Reshaping a minibinder for a halobacterial output domain-containing protein

A tryptophan, with its broad indole ring, sits on a strand of the target, a halobacterial output domain-containing protein from Mycobacteriales. The binder designed against it is a helical protein of 76 residues. All structures and binding effects described here are computed, not measured.

Target sequence, possibly one domain of the protein: MTTQDDWAPDACTLPTSERPLRIAAFSDLFGHVLRWTRSETTRLDLVLPSDIESAARDLAGRESECCSFFTFTFEVADDHLVMHICVPTSQVVVLDAIETRVSS

Starting binder: HIDFEAVFDETAEALSSADARRQARSYRRRVLRQNPERTEESNRSIRRMLRNYLRFLLAEQGDRNPGLQELLRALQ

Predicted structure:
């Protein structure tokens, strides 16, 4: 019997050693990151140039469809965009993988 | 021509906090990884990204960092 919840494990792999590889889909975005801040255990903030806003929003939309545990929010400033990436406590390892990729 | 590696290194050295230097070195790796060949197009892209990065750093720290101001002027 399939669950009717918004979290659909069959469509999005659970945390494993292979999940950091899916985060590599952010790799083009990471080249534009001006600053990153792990503001909470469950929250990573990325400062991005304003001219990639549509690409960042498109990526967030695609990742949210695949992995519903992500919450992406955006703050628009004069010359910058701040992308907030939030996960539940159970998915912190995914956020750790993103932080490792952006910091390496 | 412009030695982008030296500009990136000098950018990190002009920052006073360890976290800021770590992030500047991370930015260097990401920009160069995204622009792996030294074509004229890649060099123009790296130059533009560096200028935008220096402007961001100066705006965040104020215009009191003469090392960053000198680097930005050299990229113009």
């Amino acid at each position: 019997m399939t669950t009717q919840d918004d979290w659909a494990p069959d469509a999005c792999t659970l945390p494993t050693s292979e999940r950091p590889l899916r985060i590599a889909a952010f790799s083009d975005l990471f080249g534009h990151v001006l600053r990153w801040t792990r503001s909470e255990t469950t929250r990573l903030d990325l400062v991005l140039p304003s001219d990639i806003e549509s690409a960042a929003r498109d990526l967030a939309g695609r990742e949210s469809e695949c992995c519903s545990f992500f919450t992406f929010t955006f703050e628009v400033a004069d010359d910058h965009l701040v992308m907030h990436i939030c996960v539940p406590t159970s998915q912190v390892v995914v956020l750790d993988a993103i932080e490792t990729r952006v910091s390496s | 021509h412009i030695d982008f590696e030296a500009v990136f290194d000098e950018t990190a050295e002009a920052l006073s906090s360890a976290d800021a230097r770590r992030q500047a070195r991370s930015y260097r790796r990401r920009v160069l990884r995204q622009n792996p060949e030294r074509t004229e197009e890649s060099n123009r892209s790296i130059r533009r990204m560096l200028r935008n990065y220096l402007r961001f750093l100066l705006a965040e720290q104020g215009d009191r960092n003469p090392g960053l101001q000198e680097l930005l002027r050299a990229l113009q």

From the binder's helix 2, R22 and Q23 meet target W36, Y27 lies against target V33 and L34, and S26, R29 and R30 hydrogen-bond to the target's backbone. From helix 3, Y53 and F56 cover target L34, while E60 pairs with target R35. Each mutant is compared with the parent sequence, meaning the best design so far.

1. Briefly, what does R30I do to binding? Result: it is predicted to impair it severely. In helix 2, binder R30 hydrogen-bonds to the backbone of target F30, V33 and V102. Isoleucine's short, branched side chain cannot donate such bonds, which may be why the mutant has no reliable bound position. The parent sequence stays.

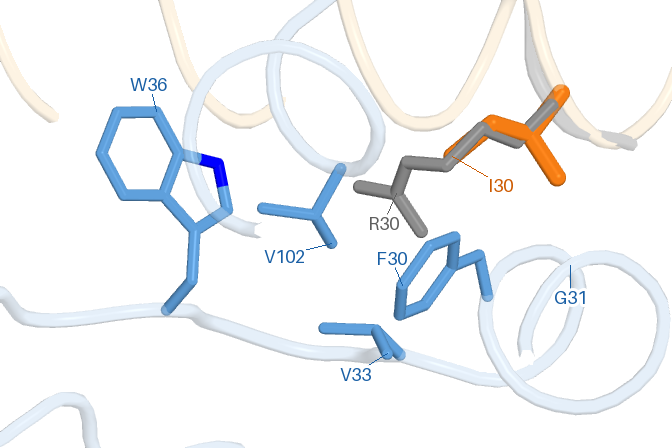
R30I overlaid on the parent's pose near target F30, V33 and V102, with the old side chain gray, the new one orange and target residues blue. These views use one predicted model apiece and draw its polar contacts as dashes; the text counts only contacts that most of the models share.

2. Where does Q34R belong: stronger binder, weaker binder or no change? Result: a much stronger predicted binder. The helix 2 glutamine only grazes target D28, G31 and H32. Arginine, longer and positively charged, forms a salt bridge with target D28 and rests against G31, which likely explains the gain. Q34R is carried forward.

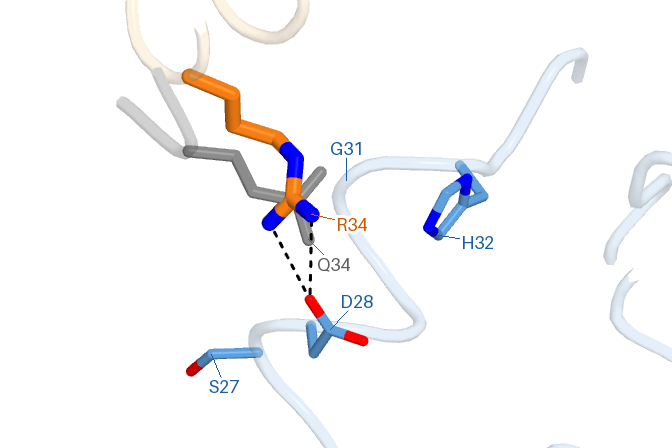
Q34R beside target D28, G31 and H32.

3. Would P66A be a gain or a loss for binding? Result: neither, as predicted binding is about the same. Neither proline nor alanine keeps contact with the target from this helix 4 position. The parent sequence retains P66.

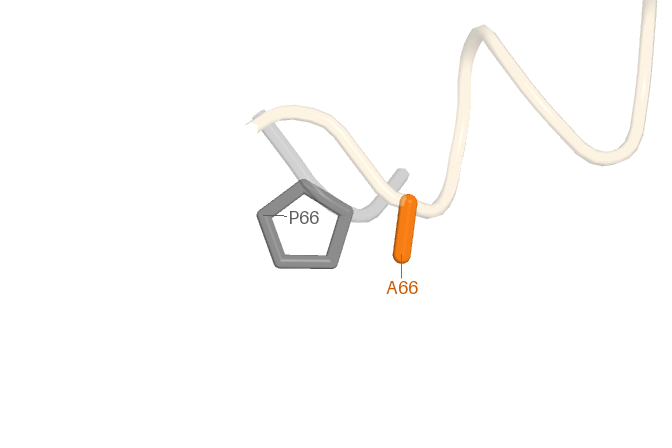
P66A, with no target residue near enough to draw.

4. Is it correct to say that F56T outperforms the parent sequence? Result: no, it is predicted to underperform. From helix 3, the phenylalanine covers target L34, R35 and V47. Threonine touches target L34 and H80, and binder L57 now meets target R35, but this apparently cannot replace a broad aromatic surface. F56 stays.

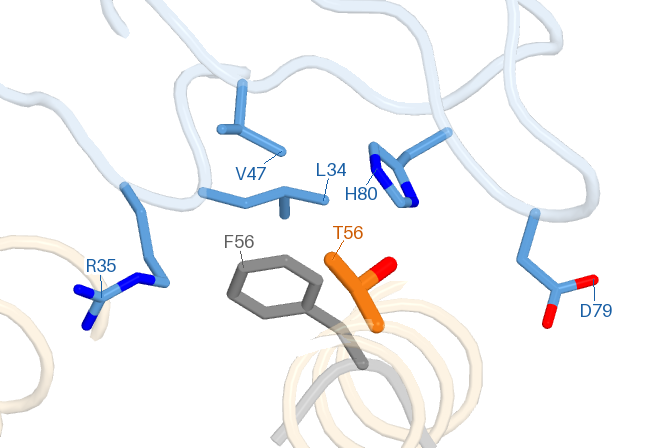
F56T among target L34, R35, V47 and H80.

5. Is the mutant with Q23M and F56L better, worse or the same? Result: far worse in predicted binding, with no dependable placement on the target. Methionine cannot reproduce the hydrogen bond from binder Q23 to the target W36 backbone, and leucine offers target L34, R35 and V47 less surface than phenylalanine. Either substitution could be responsible, and both are dropped.

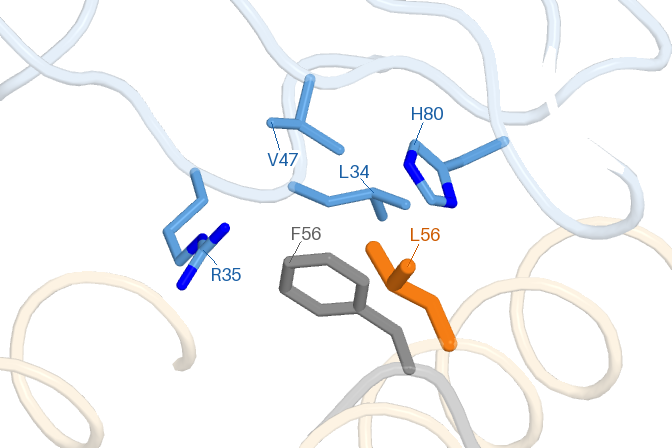
F56L near target L34, R35, V47 and H80.

6. Does the mutant with R22M, R30M and L57T bind less well than the parent sequence? Result: yes, it is expected to bind less well. Binder M30 leans on target G31 but lacks arginine's backbone hydrogen bonds. Binder positions 22 and 57 give up glancing contacts with target W36 and R35, respectively, and binder R29 releases target S103. New packing against target P49 and H80 seems insufficient to compensate. None of these substitutions is kept.

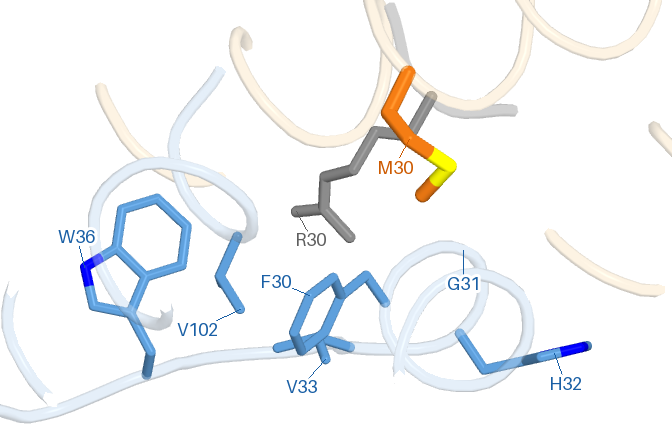
R30M beside target F30, G31 and V33.

7. In brief, how do M49A, N52H and A59H together affect binding? Result: they improve it in the prediction. None of the original helix 3 residues holds contact with the target. Now binder H52 lies against target P49 and hydrogen-bonds to D51, while binder H59 meets target H80; the new alanine stays out of contact. Binder Q23 and R34 also gain hydrogen bonds to target R35 and G31, respectively. Histidine's flat, polar ring plausibly suits this patch, though no substitution is isolated here. All three are carried forward.

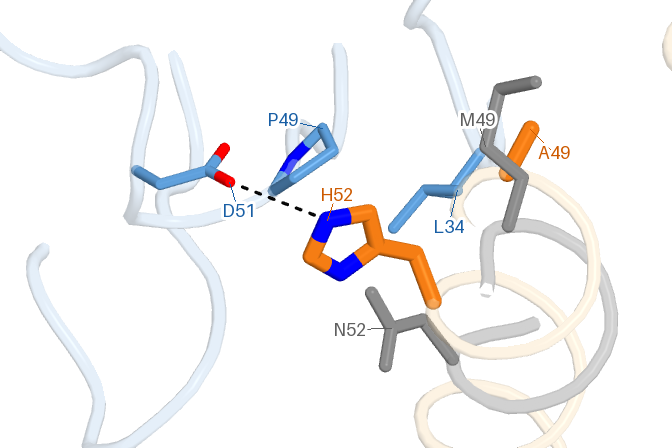
N52H and M49A with target L34, P49 and D51.

8. Which bin fits D19N: stronger binder, weaker binder or no change? Result: essentially no predicted change. The substitution removes a negative charge from helix 2, but neither side chain steadily touches the target. Added packing of binder Q23 against target R35 brings no evident benefit. D19 stays.

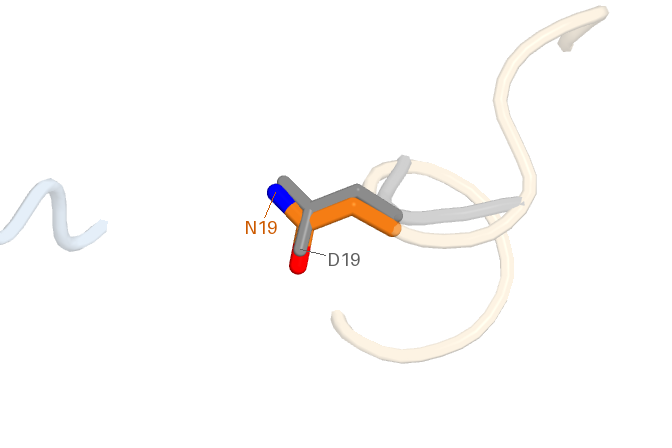
D19N, with no target residue within drawing range.

9. Would combining S26E, Y27Q and E60D be a gain or a loss? Result: a large predicted loss. Binder position 26 leaves target W36 and only brushes S103. Binder Q27 hydrogen-bonds to the target V33 backbone but lacks tyrosine's packing against V33 and L34. Since binder D60 preserves the salt bridge to target R35, lost packing on helix 2 is a plausible, unproven cause. The parent sequence stays.

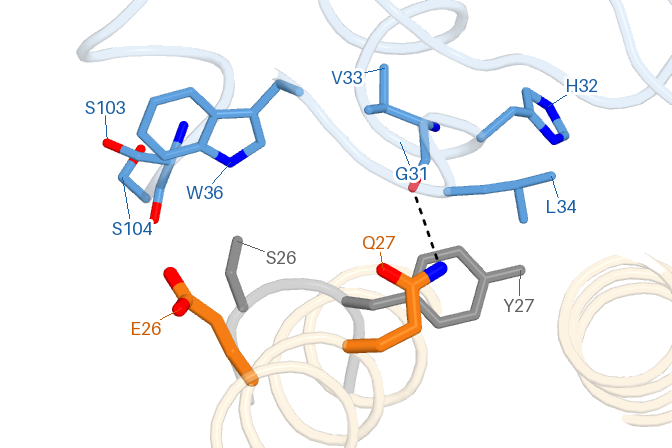
Y27Q and S26E near target V33, L34, W36 and S103.

10. Is it fair to say that the mutant with R30K, R34G and H59N outperforms the parent sequence? Result: no, its computed binding is weaker. Binder K30 keeps backbone hydrogen bonds to target F30 and V102 but misses V33. Glycine gives up target G31, asparagine leaves target H80, and binder H52 loses its bond to target D51. Any of these losses may contribute, and the mutant is set aside.

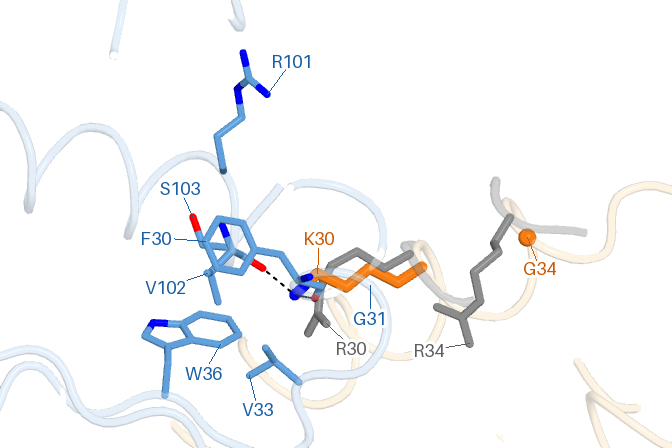
R30K and R34G with target F30, G31, V33 and V102.

11. Do Q23D, S26N and F56P make binding better, worse or the same? Result: far worse by prediction, with no convincing bound arrangement. In the parent, binder Q23 and S26 both touch target W36, and binder F56 covers target L34, R35 and V47. Aspartate may be too short for glutamine's hydrogen bonds, while proline removes the aromatic ring and may distort helix 3. Nothing is carried forward.

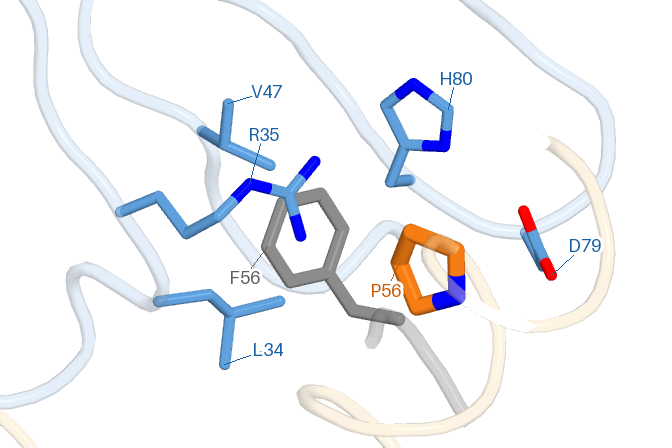
F56P near target L34, R35, V47 and H80.

12. Does H59N alone bind less well than the parent sequence? Result: yes, its modelled binding is weaker. Asparagine gains a hydrogen bond to target D79 but gives up histidine's packing against target H80, and binder H52 again loses target D51. The ring may therefore help seat this stretch of helix 3. H59 stays.

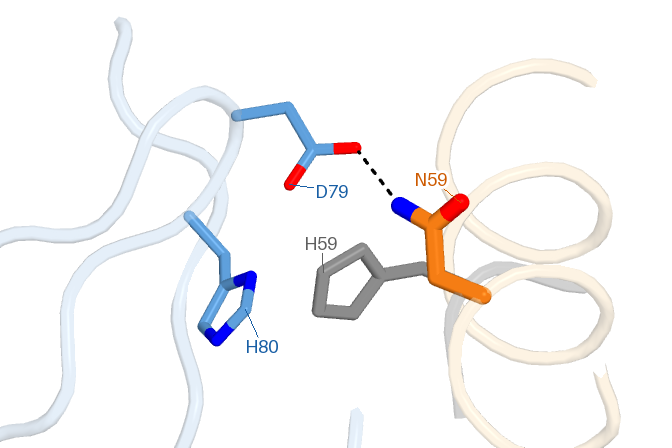
H59N beside target D79 and H80.

13. Briefly, what do S26L and Y53L do to binding? Result: they are predicted to improve it. Binder L26 keeps serine's contact with target W36 and extends to S103 and S104, while binder L53 touches target L34 as tyrosine does. Nearby, binder Y27 adds target H32, binder R30 trades its backbone bond from target V33 to R101, and binder R29 releases target S103. Fuller nonpolar packing may explain the gain, but the substitutions' shares are unknown. Both are carried forward.

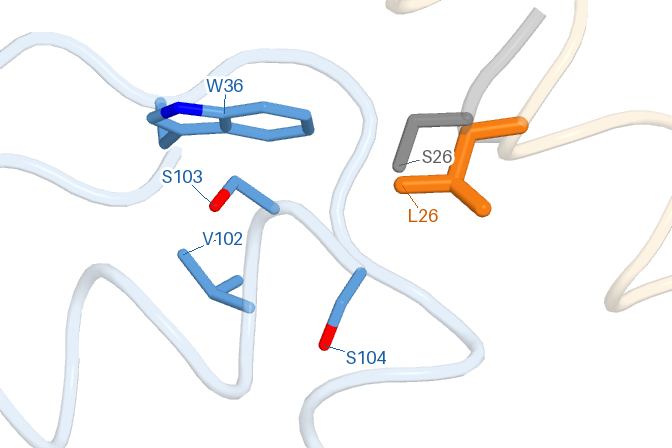
S26L among target W36, S103 and S104.

14. How would you sort Q23F: stronger binder, weaker binder or no change? Result: a much weaker predicted binder, whose position on the target is uncertain. Binder Q23 both rests against target W36 and hydrogen-bonds to its backbone. Phenylalanine may seem a natural partner for tryptophan, but it cannot make that bond and may crowd the strand. Q23 stays.

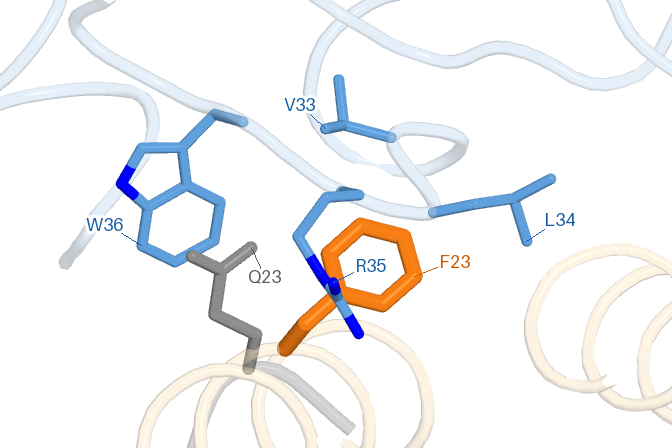
Q23F overlaid on the parent's pose beside target L34, R35 and W36.

15. Would R30Y with R34Q be a gain or a loss? Result: a large computed loss, leaving no trustworthy model of the complex. In the parent, binder R30 bonds to the backbone of target F30, R101 and V102, and binder R34 to target H32 and the G31 backbone. Tyrosine and glutamine probably cannot rebuild this network. Both arginines stay.

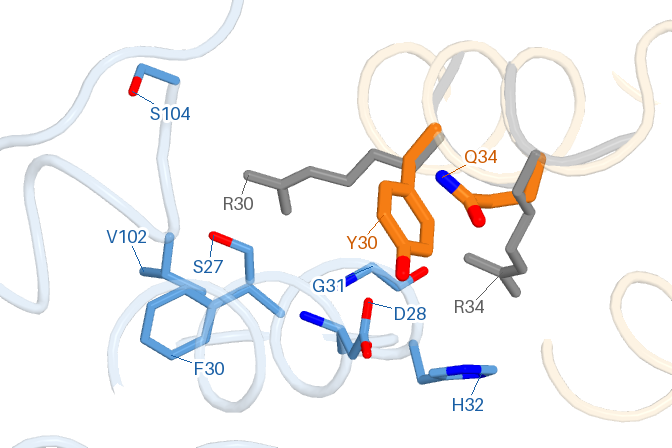
R30Y and R34Q overlaid on the parent's pose near target F30, G31, H32 and V102.

16. Is it correct that the mutant with Q23D, Y27G and H59Y outperforms the parent sequence? Result: no, it is predicted to fall far short and cannot be placed reliably. Aspartate shortens the reach to target W36, glycine removes the ring covering target H32, V33 and L34, and tyrosine adds bulk by target H80. Their effects cannot be separated, and none is kept.

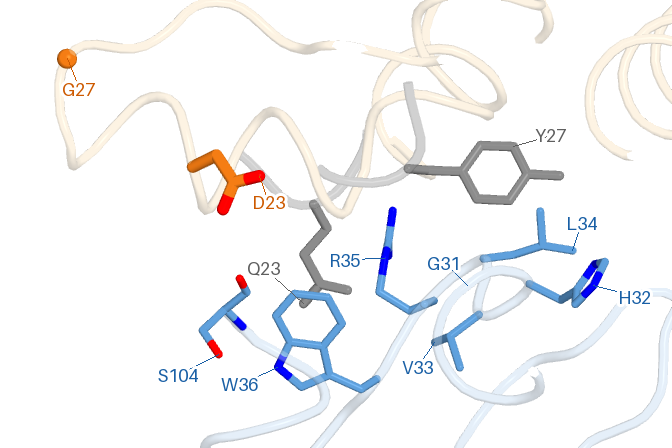
Y27G and Q23D overlaid on the parent's pose near target H32, V33, L34 and W36.

The best design is mutant 13, which carries S26L, Q34R, M49A, N52H, Y53L and A59H. Its interface is modelled with confidence, and its predicted binding is far better than that of the starting binder.

Final sequence: HIDFEAVFDETAEALSSADARRQARLYRRRVLRRNPERTEESNRSIRRALRHLLRFLLHEQGDRNPGLQELLRALQ

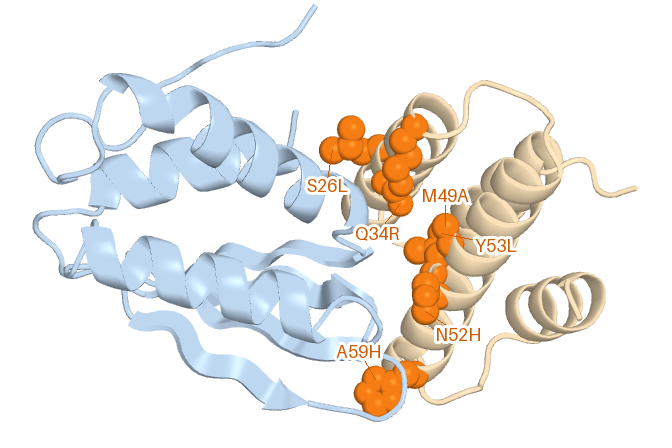
The final complex, with the target pale blue, the binder pale orange and side chains that differ from the start as orange spheres.

On binder helix 2, the predictions favor side chains that hydrogen-bond to the target's backbone: glutamine at 23 for target W36, arginine at 30 for target F30, R101 and V102, and arginine at 34 for target G31. The salt bridge first seen with target D28 is absent from the final model. Between these polar anchors, binder L26 and Y27 supply packing.

On helix 3, they favor phenylalanine at 56 over target L34, R35 and V47, and histidine at 59 against target H80. Binder H52 and L53 also cover target L34, while binder R48 and E60 form salt bridges with target D51 and R35, respectively, though none of these four is tested alone. The predictions argue against hydrophobic replacements at binder positions 23 and 30, and against trading the rings at 56 and 59, and probably 27, for smaller polar side chains.